# Fitting a minibinder to a bacterial tyrosine phosphatase

The target is a protein-tyrosine-phosphatase from Alteromonadales, or possibly one domain of it. Its site combines two helical stretches with neighboring loops, and our 63-residue minibinder meets it with two helices.

Target: MIDIHSHILPGVDDGAKTLTEALDMLKMAVDQGVTTQVLTPHIHYGRYENSKTDLAVRFAQFKQQVAVANIDITLRLGAEIRIGTELMQLVQQDNVPWLGTYQGKKTFLLEFPRIDVPHGSDNLVRWLLQKDIIPIIVHPERNKTFLNYPHKLKVFTDMGCPLQVTASSLIGKFGDDVKQNAIELIEHNHVFAIASDCHNLKGRAPDLKPSISALNGIIPQDRIHTLISGNPASLFESRETRDPFHSTSKVDVIY

Starting binder: NLRRILRALMRIQFDLLYNFSKYSKKNGASSETEKEFYRIYMALLRIYRAIRDEVWREERRRR

This is the structural model for those sequences.
Amino acid sequence: MIDIHSHILPGVDDGAKTLTEALDMLKMAVDQGVTTQVLTPHIHYGRYENSKTDLAVRFAQFKQQVAVANIDITLRLGAEIRIGTELMQLVQQDNVPWLGTYQGKKTFLLEFPRIDVPHGSDNLVRWLLQKDIIPIIVHPERNKTFLNYPHKLKVFTDMGCPLQVTASSLIGKFGDDVKQNAIELIEHNHVFAIASDCHNLKGRAPDLKPSISALNGIIPQDRIHTLISGNPASLFESRETRDPFHSTSKVDVIY
Amino acid sequence: NLRRILRALMRIQFDLLYNFSKYSKKNGASSETEKEFYRIYMALLRIYRAIRDEVWREERRRR
Repeated sequence: MIDIHSHILPGVDDGAKTLTEALDMLKMAVDQGVTTQVLTPHIHYGRYENSKTDLAVRFAQFKQQVAVANIDITLRLGAEIRIGTELMQLVQQDNVPWLGTYQGKKTFLLEFPRIDVPHGSDNLVRWLLQKDIIPIIVHPERNKTFLNYPHKLKVFTDMGCPLQVTASSLIGKFGDDVKQNAIELIEHNHVFAIASDCHNLKGRAPDLKPSISALNGIIPQDRIHTLISGNPASLFESRETRDPFHSTSKVDVIY
Repeated sequence: NLRRILRALMRIQFDLLYNFSKYSKKNGASSETEKEFYRIYMALLRIYRAIRDEVWREERRRR
């Protein structure tokens, strides 16, 4: 299984606070059957002002510690970027930690405020599409505006934006309304992936197995496999990441 | 209130990004025109950040 959304990289956001906590979260992810873990720290100007360069340095240091701890997992770096006006600057300066490629175009995890969809967000996403960037909209089931006004989410899915659902939404960790919304989104075939979005060892732990088991009898097994493995794996099939003559700064260790 | 100004500035910036990019793709705006557009956008972003920092300072004082 491939987990494309986590806050395991220690000390950079509201996720793991220490190296020990981060390593324990990875061990739990391995026990859940995760073979590739993408680290997607927040980039949220005013709160988590992480840069691509600083995150890359911290990621390299963390990978070394994971190897020392003998944790058998492949690591990748991305980001969860809060929608905002700075996103133009990140794109123009080539400062987005790209998740991979989607339909041959660069992609990243795009987060909306939990209780809001900022006015003009559709035009920001249209601008991204014109730049050959397709954002993945994360945890739309947890956004109160999308919950109350589904047509506002449809704007982005009609543009071709894929969705990522938080696994623990499926077991009611964010309440029954969010659970029901997550199931409905999955049944309507707009969802690209299910991911942990884990933050700690407690209320936001990587509890992927029980979340995936909740889909048994709701959708076919081959679709469950697509959401947890097939679609996530397709993000890393970029020629740039597989060709030995391209940038080595984007090549990760594969076990 | 400052939060309403922030929302208005964000919308203006998002609308400008798309509409200028759409115009430039259709009509082939010059390199100079594109540079001037992004210079203006960066000025708007600086104003947005200044107001956001004021909102953030106010919220921190209330905690």

All structures and binding effects here are a model's predictions, and none has been measured. Each trial makes swaps in the binder and compares the result with the template, the best design so far.

## Across both helices

Trial 1: Can p.Met10Ala, p.Tyr18Arg and p.Arg52Ile be regarded as beneficial for binding?

Prediction: No, they are strongly detrimental. The model cannot place the variant reliably. In the template, Met10 rests on the target's Thr85 and Pro118, Tyr18 covers its Asn123–Gln130 stretch, and Arg52 forms a salt bridge with its Glu86. Disturbing all three may remove too much support.

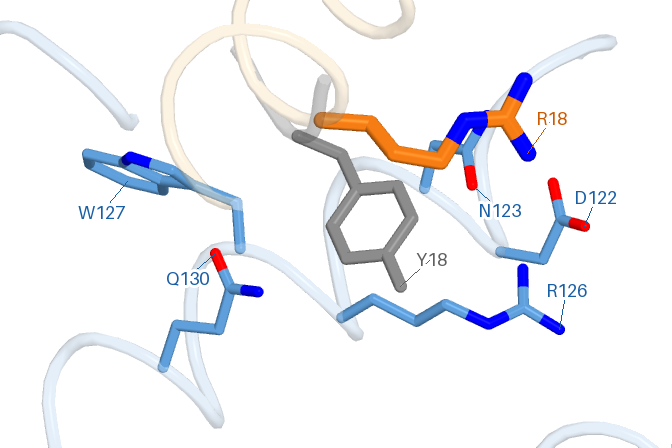
The p.Tyr18Arg swap, overlaid on the earlier pose near target Asn123, Arg126 and Trp127, with the old side chain gray, the new orange and the target blue. Only one of the repeated predictions is pictured each time, with dashes for its possible hydrogen bonds; only those that persist from model to model count as bonds in the text.

Trial 2: Is the variant with p.Lys22Asn, p.Tyr41Asn and p.Trp56Ser worse at binding than the template?

Prediction: No, it is about equivalent, and the template stays. Position 22 still grazes the target's Gln130. Asn41 keeps touching target Met88 but loses the hydrogen bond to the Thr85 backbone, while Ser56 leaves target Gly46. The binder's Gln13 now bonds to that backbone, perhaps compensating.

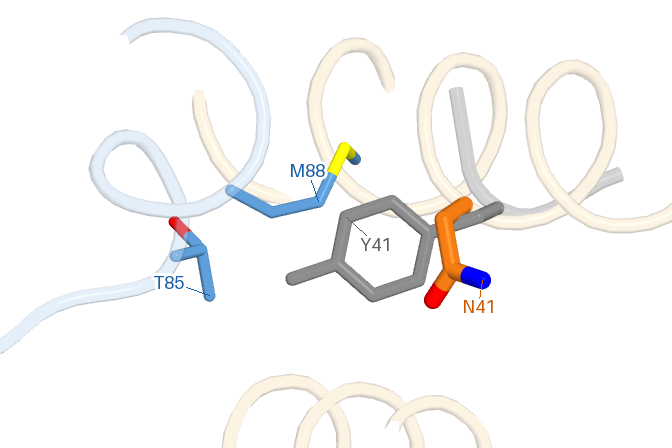
The p.Tyr41Asn swap beside target Thr85 and Met88.

## Around the target's Asn123 and Gln130

Trial 3: Do p.Asp15Asn and p.Trp56Leu give the binder better affinity?

Prediction: Yes, better affinity, and both swaps enter the template. Asn15 keeps the hydrogen bond to target Asn123, and Leu56 still lies against target Gly46. A neutral amide may be easier to shield from water than a charged carboxylate, but the unchanged contacts leave the gain unexplained.

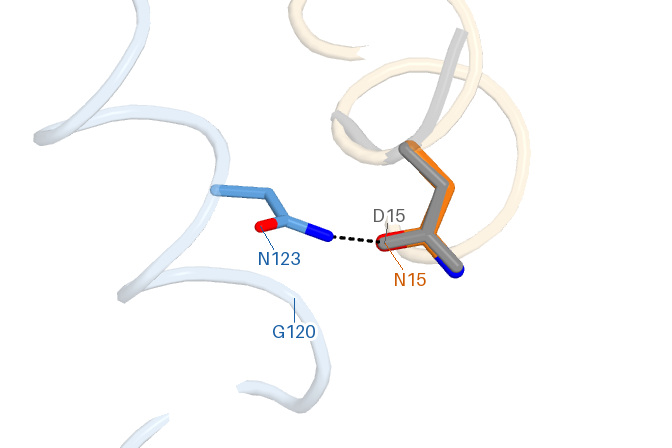
The p.Asp15Asn swap near target Gly120 and Asn123.

Trial 4: Do p.Asn1Ser, p.Lys22Thr and p.Lys25Arg help engage the target?

Prediction: Yes, they are beneficial, and all three carry forward. Lys22 only brushed the target's Gln130, and Lys25 had no lasting partner. Now Thr22 hydrogen-bonds to Gln130, while the long Arg25 leans on it and bonds to its backbone. These additions plausibly outweigh Tyr18's lost contact with target Trp127. Position 1 stays clear of the target.

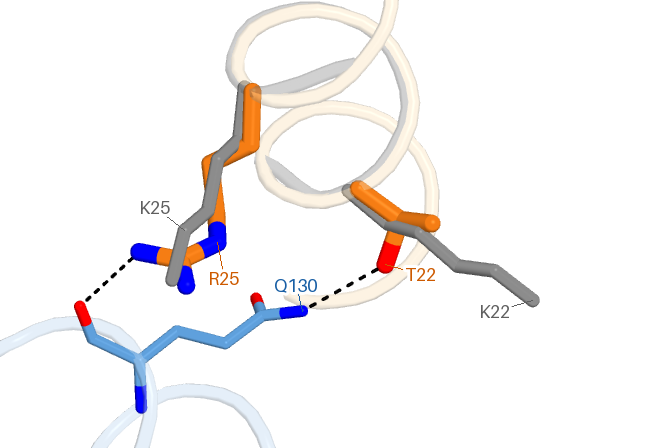
The p.Lys25Arg and p.Lys22Thr swaps around target Gln130.

## The surface around the target's Thr85 and Met88

Trial 5: Do p.Met10Phe and p.Leu45Phe make binding worse?

Prediction: Yes, far worse. No dependable pose emerges. The binder's Met10 and Leu45 both sat against target Thr85, and two rigid rings may not fit where these more adaptable chains did.

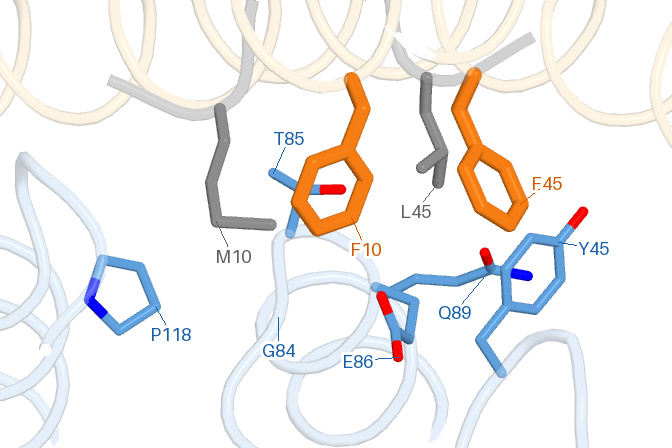
The p.Leu45Phe and p.Met10Phe swaps around target Thr85, Glu86 and Pro118.

Trial 6: Does the binder gain affinity from p.Phe14Tyr, p.Lys35Gln and p.Tyr48Phe?

Prediction: No, much poorer affinity. Tyr14 keeps Phe14's contacts with the target's Gly84, Thr85, Gly120, Ser121 and Leu124, but loses Ile83. Its hydroxyl may be awkward to bury there. Position 35 remains unengaged and position 48 still skims target Thr85, though either swap could contribute.

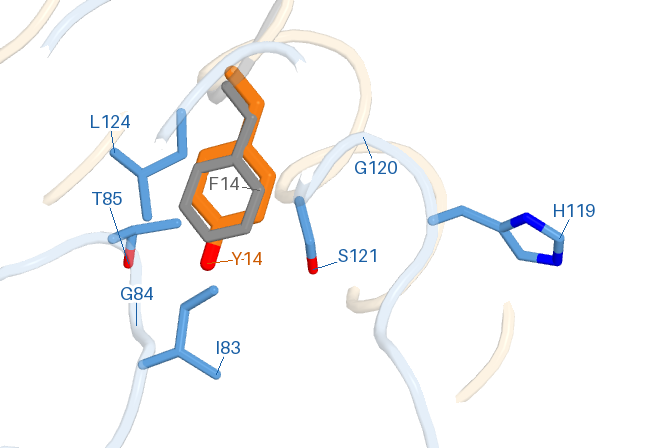
The p.Phe14Tyr swap among target Ile83, Gly84, Gly120 and Leu124.

Trial 7: Can p.Leu17Ala, p.Tyr38Phe and p.Arg52His be counted as beneficial?

Prediction: No, they are detrimental. Ala17 still touches the target's Met88 and Trp127, with less nonpolar surface to offer. Phe38 loses target Met88 and, lacking a hydroxyl, the hydrogen bond to Gln92. His52 gives up the salt bridge to target Glu86. New contacts elsewhere apparently fail to compensate.

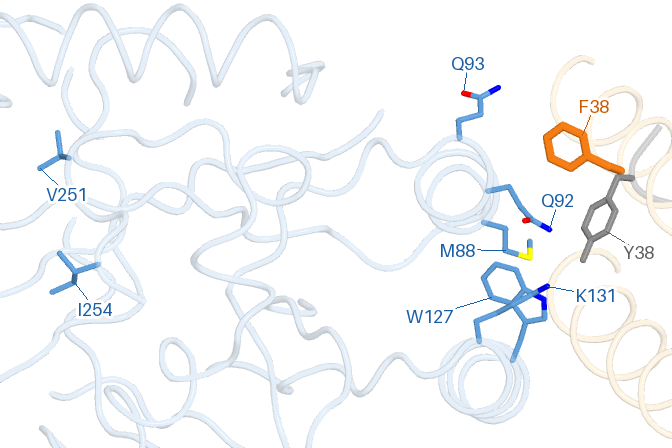
The p.Tyr38Phe swap near target Met88 and Gln92.

Trial 8: Is the p.Phe14Val and p.Arg52Met variant a weaker binder than the template?

Prediction: Yes, much weaker. Short, branched Val14 touches the target's Met88, Asn123 and Leu124, abandoning the loops that the ring reached. Neutral Met52 stays on target Tyr45 but cannot pair with Glu86. Both losses could matter.

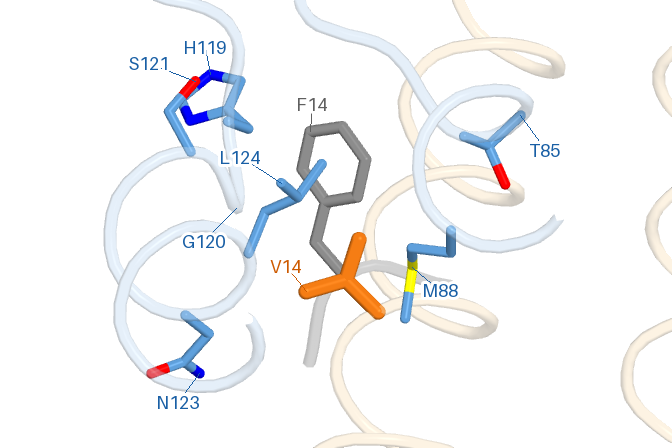
The p.Phe14Val swap near target Met88, Asn123 and Leu124.

## Helix 2 and the target's Glu86

Trial 9: Do p.Arg25Asn and p.Arg52Tyr raise affinity above the template's?

Prediction: No, poorer affinity. The shorter Asn25 hardly reaches target Gln130 and loses the backbone bond. Tyr52 keeps contact with target Tyr45 but drops the Glu86 salt bridge. The binder's Arg49 and Asp53 pick up contacts with that tyrosine, seemingly too little in exchange.

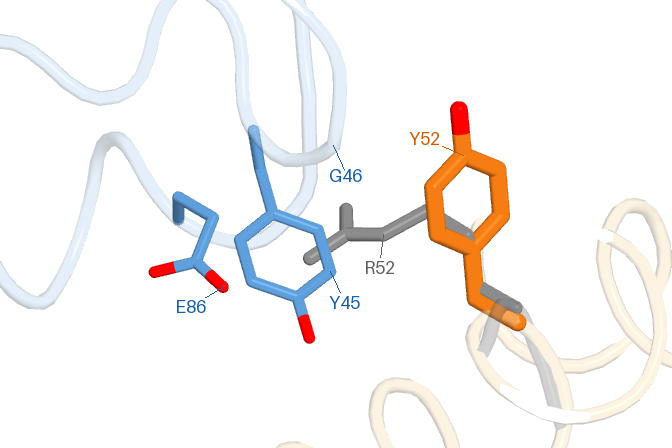
The p.Arg52Tyr swap beside target Tyr45, Gly46 and Glu86.

Trial 10: Is engagement helped by p.Tyr41Lys, p.Tyr48Asn and p.Arg49Glu?

Prediction: No, it suffers greatly. The variant's placement is uncertain. The binder's Arg49 paired with target Glu86, which a glutamate would probably repel. Lysine also brings a charge to where Tyr41 lay against the target's nonpolar Met88.

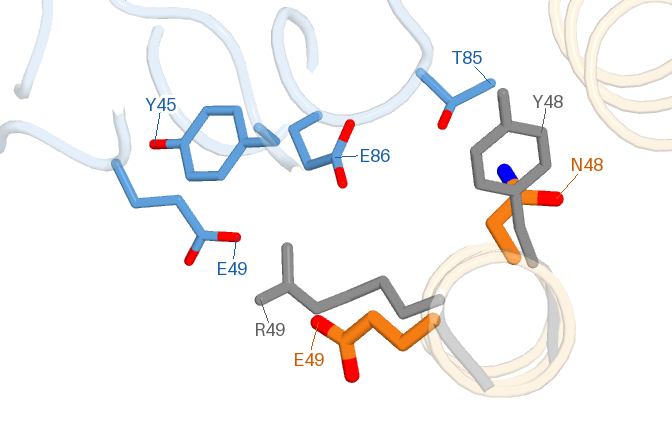
The p.Arg49Glu and p.Tyr48Asn swaps, overlaid on the earlier pose near target Thr85 and Glu86.

Trial 11: Does the binder fare worse with p.Arg39Ile and p.Arg46Pro?

Prediction: Yes, far worse. Neither position holds a stable target contact before or after. Proline lacks the backbone hydrogen that a helix needs, so it may distort helix 2. In keeping with a shift, the binder's Tyr38 leaves target Met88, and Tyr41 gains contacts with target Thr85 and Gln89.

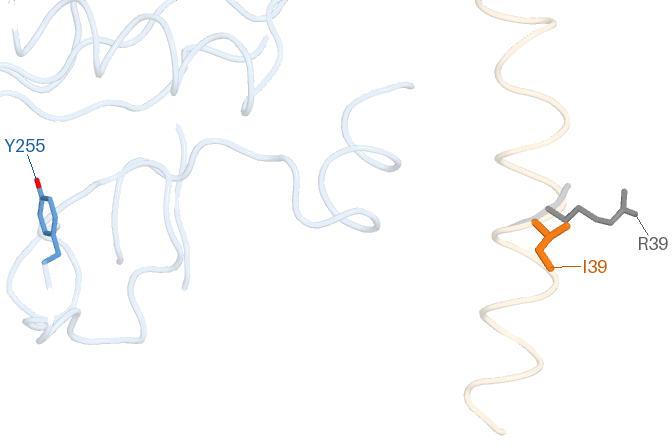
The p.Arg39Ile swap with target Tyr255.

Trial 12: Does affinity improve with p.Ser21Asp, p.Met42Ile and p.Arg49Tyr?

Prediction: No, it is much poorer. The model finds no convincing arrangement. Ser21 hydrogen-bonded to target Gln130, and Met42 rested on target Gln89. Added charge and branching may disturb those fits, while tyrosine cannot reproduce Arg49's salt bridge to target Glu86.

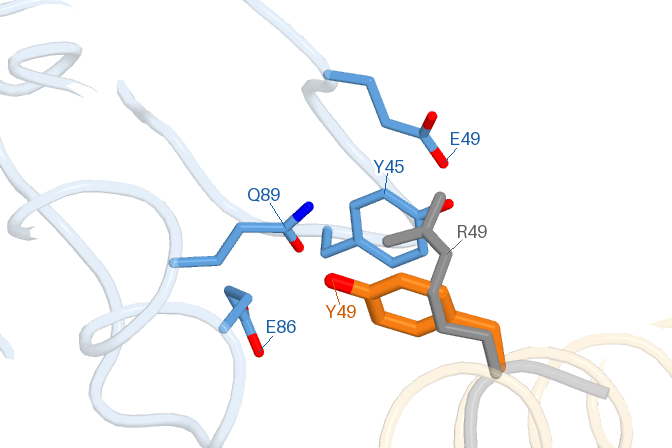
The p.Arg49Tyr swap near target Tyr45, Glu86 and Gln89.

Trial 13: Are p.Gln13Glu, p.Leu45Tyr and p.Arg49Pro beneficial for binding?

Prediction: No, they are highly detrimental. The pose is unreliable. Glutamate adds charge where Gln13 touched target Thr85, and tyrosine may crowd Leu45's space against the target's Thr85, Glu86 and Gln89. Proline removes Arg49's charge and probably strains the helix.

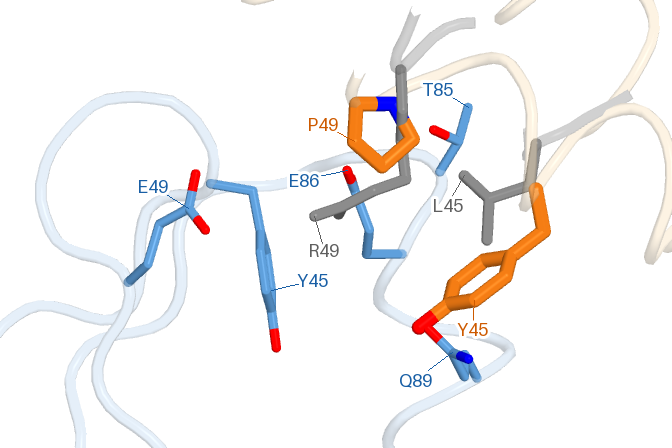
The p.Leu45Tyr and p.Arg49Pro swaps, overlaid on the earlier pose near target Thr85, Glu86 and Gln89.

## The target's loops at Gly84 and Gly120

Trial 14: Do p.Phe14Leu and p.Arg39Asn leave the binder worse than the template?

Prediction: Yes, it is worse. Leu14 retains the target's Thr85, Gly120 and Leu124 but loses Ile83, Gly84 and Ser121. It is suitably nonpolar, yet seems to cover these loops less fully than a flat ring. Position 39 still has no steady partner.

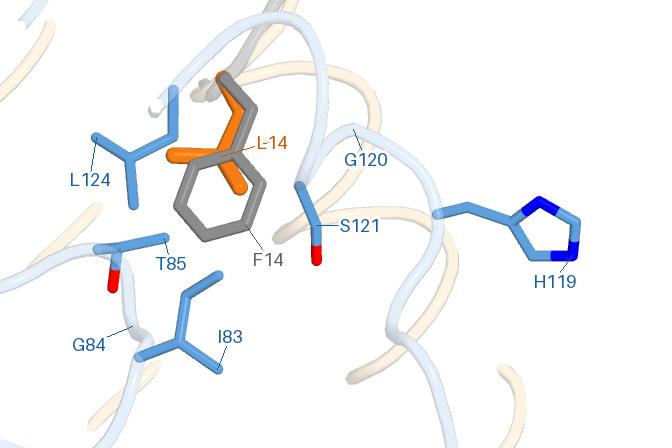
The p.Phe14Leu swap among target Gly84, Thr85, Gly120 and Leu124.

Trial 15: Do p.Phe14Asp and p.Arg39His bring better affinity?

Prediction: No, far poorer affinity. The binder has no trustworthy placement. Aspartate puts a small, charged group where Phe14 met the target's Ile83 and Leu124, probably a costlier change than replacing the unengaged Arg39.

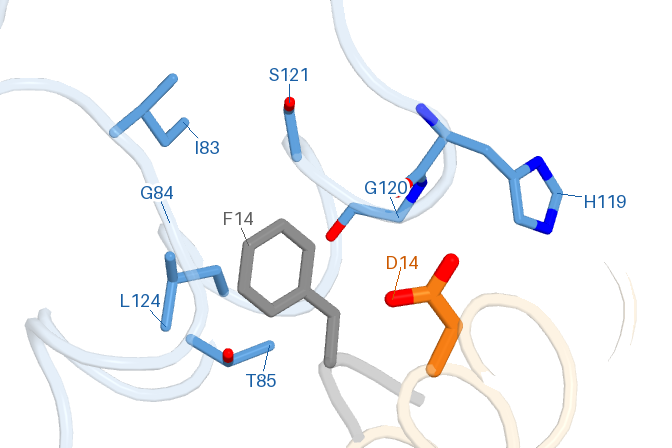
The p.Phe14Asp swap near target Ile83, Gly120 and Leu124.

## The target's Trp127 and the interface edges

Trial 16: Can p.Leu17Tyr, p.Tyr18His and p.Tyr48Arg be considered helpful?

Prediction: No, they are very detrimental. The model cannot settle on a pose. Tyrosine may overfill Leu17's space against the target's Met88 and Trp127, while histidine offers less surface than Tyr18 laid on its Asn123, Arg126 and Gln130. Tyr48 had only a marginal contact.

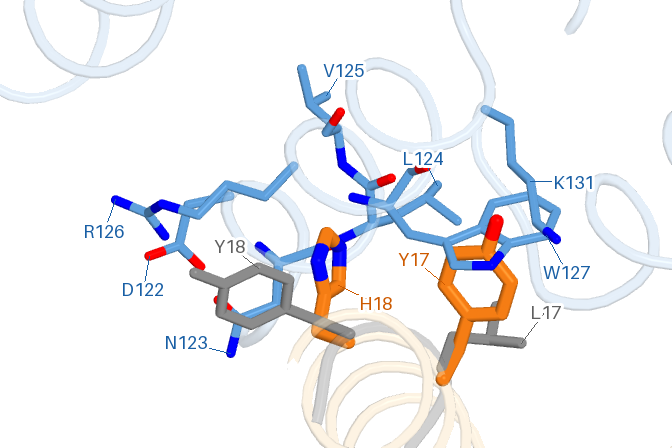
The p.Leu17Tyr and p.Tyr18His swaps, overlaid on the earlier pose near target Asn123, Arg126 and Trp127.

Trial 17: Is binding worse with p.Tyr18Ile and p.Tyr38Trp?

Prediction: Yes, far worse. Ile18 keeps the tyrosine's target partners and adds Trp127. Trp38 still touches the target's Met88 and Gln92 but loses the hydrogen bond to Gln92. That loss and altered shapes may contribute, though the contacts hardly explain so large a drop.

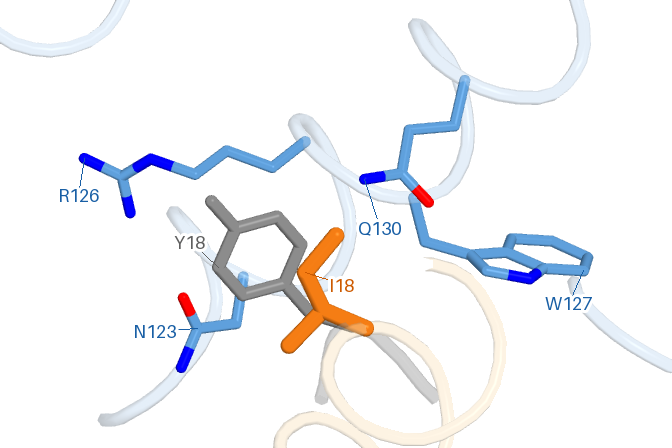
The p.Tyr18Ile swap against target Asn123, Arg126, Trp127 and Gln130.

Trial 18: Do p.Lys35Trp and p.Tyr48Ser give better affinity than the template has?

Prediction: No, much poorer affinity. Position 35 stays out of steady contact, and Ser48, like the tyrosine, just brushes target Thr85. The contacts offer no explanation, though the binder's own fold might be affected.

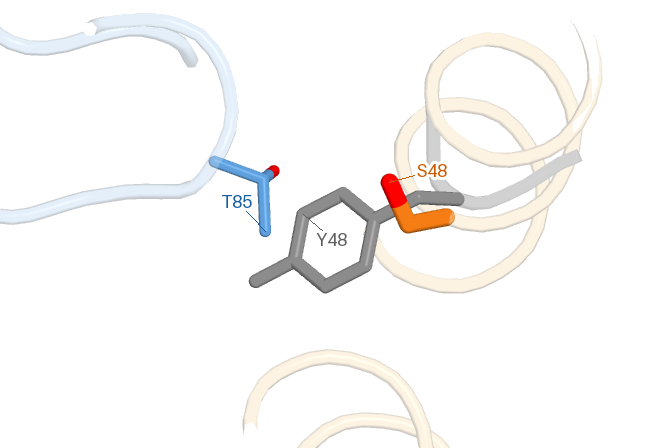
The p.Tyr48Ser swap beside target Thr85.

## The whole interface

The best design comes from trial 4 and carries p.Asn1Ser, p.Asp15Asn, p.Lys22Thr, p.Lys25Arg and p.Trp56Leu. It is predicted to bind far better than the starting design, with a confidently modelled interface.

Final binder: SLRRILRALMRIQFNLLYNFSTYSRKNGASSETEKEFYRIYMALLRIYRAIRDEVLREERRRR

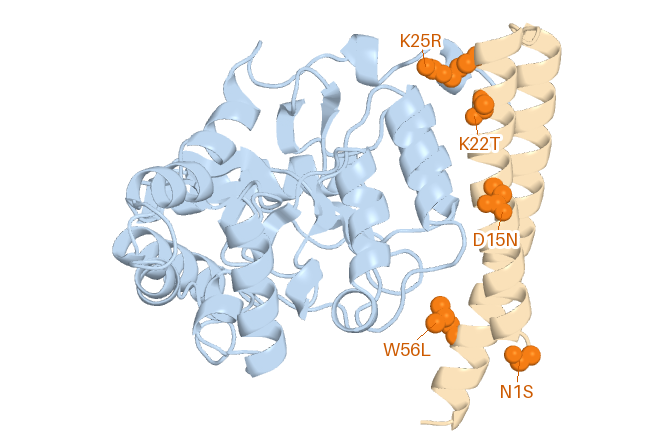
The final complex, with the target pale blue, the binder pale orange and side chains that differ from the start as orange spheres.

Because swaps always came in groups, any single position's role is an inference. On helix 1, the predictions favor phenylalanine at 14 against the target's glycine-containing loops, flanked by nonpolar Met10 and Leu17 and aromatic Tyr18. They also favor hydrogen-bonding side chains, with Asn15 facing target Asn123 and Ser21, Thr22 and Arg25 surrounding target Gln130.

On helix 2, they favor Tyr38 bonding to target Gln92, Met42 and Leu45 against target Gln89, and positive arginines at 49 and 52 for target Glu86. Positions 41 and 56 appear more forgiving.

The predictions argue against shrinking or adding polarity at 14, putting rings at 10, 17 or 45, removing the charges facing target Glu86, and placing proline within helix 2. Lys35, Arg39 and Tyr48 also deserve caution: they make little or no target contact, yet every variant that changes one is predicted to bind worse.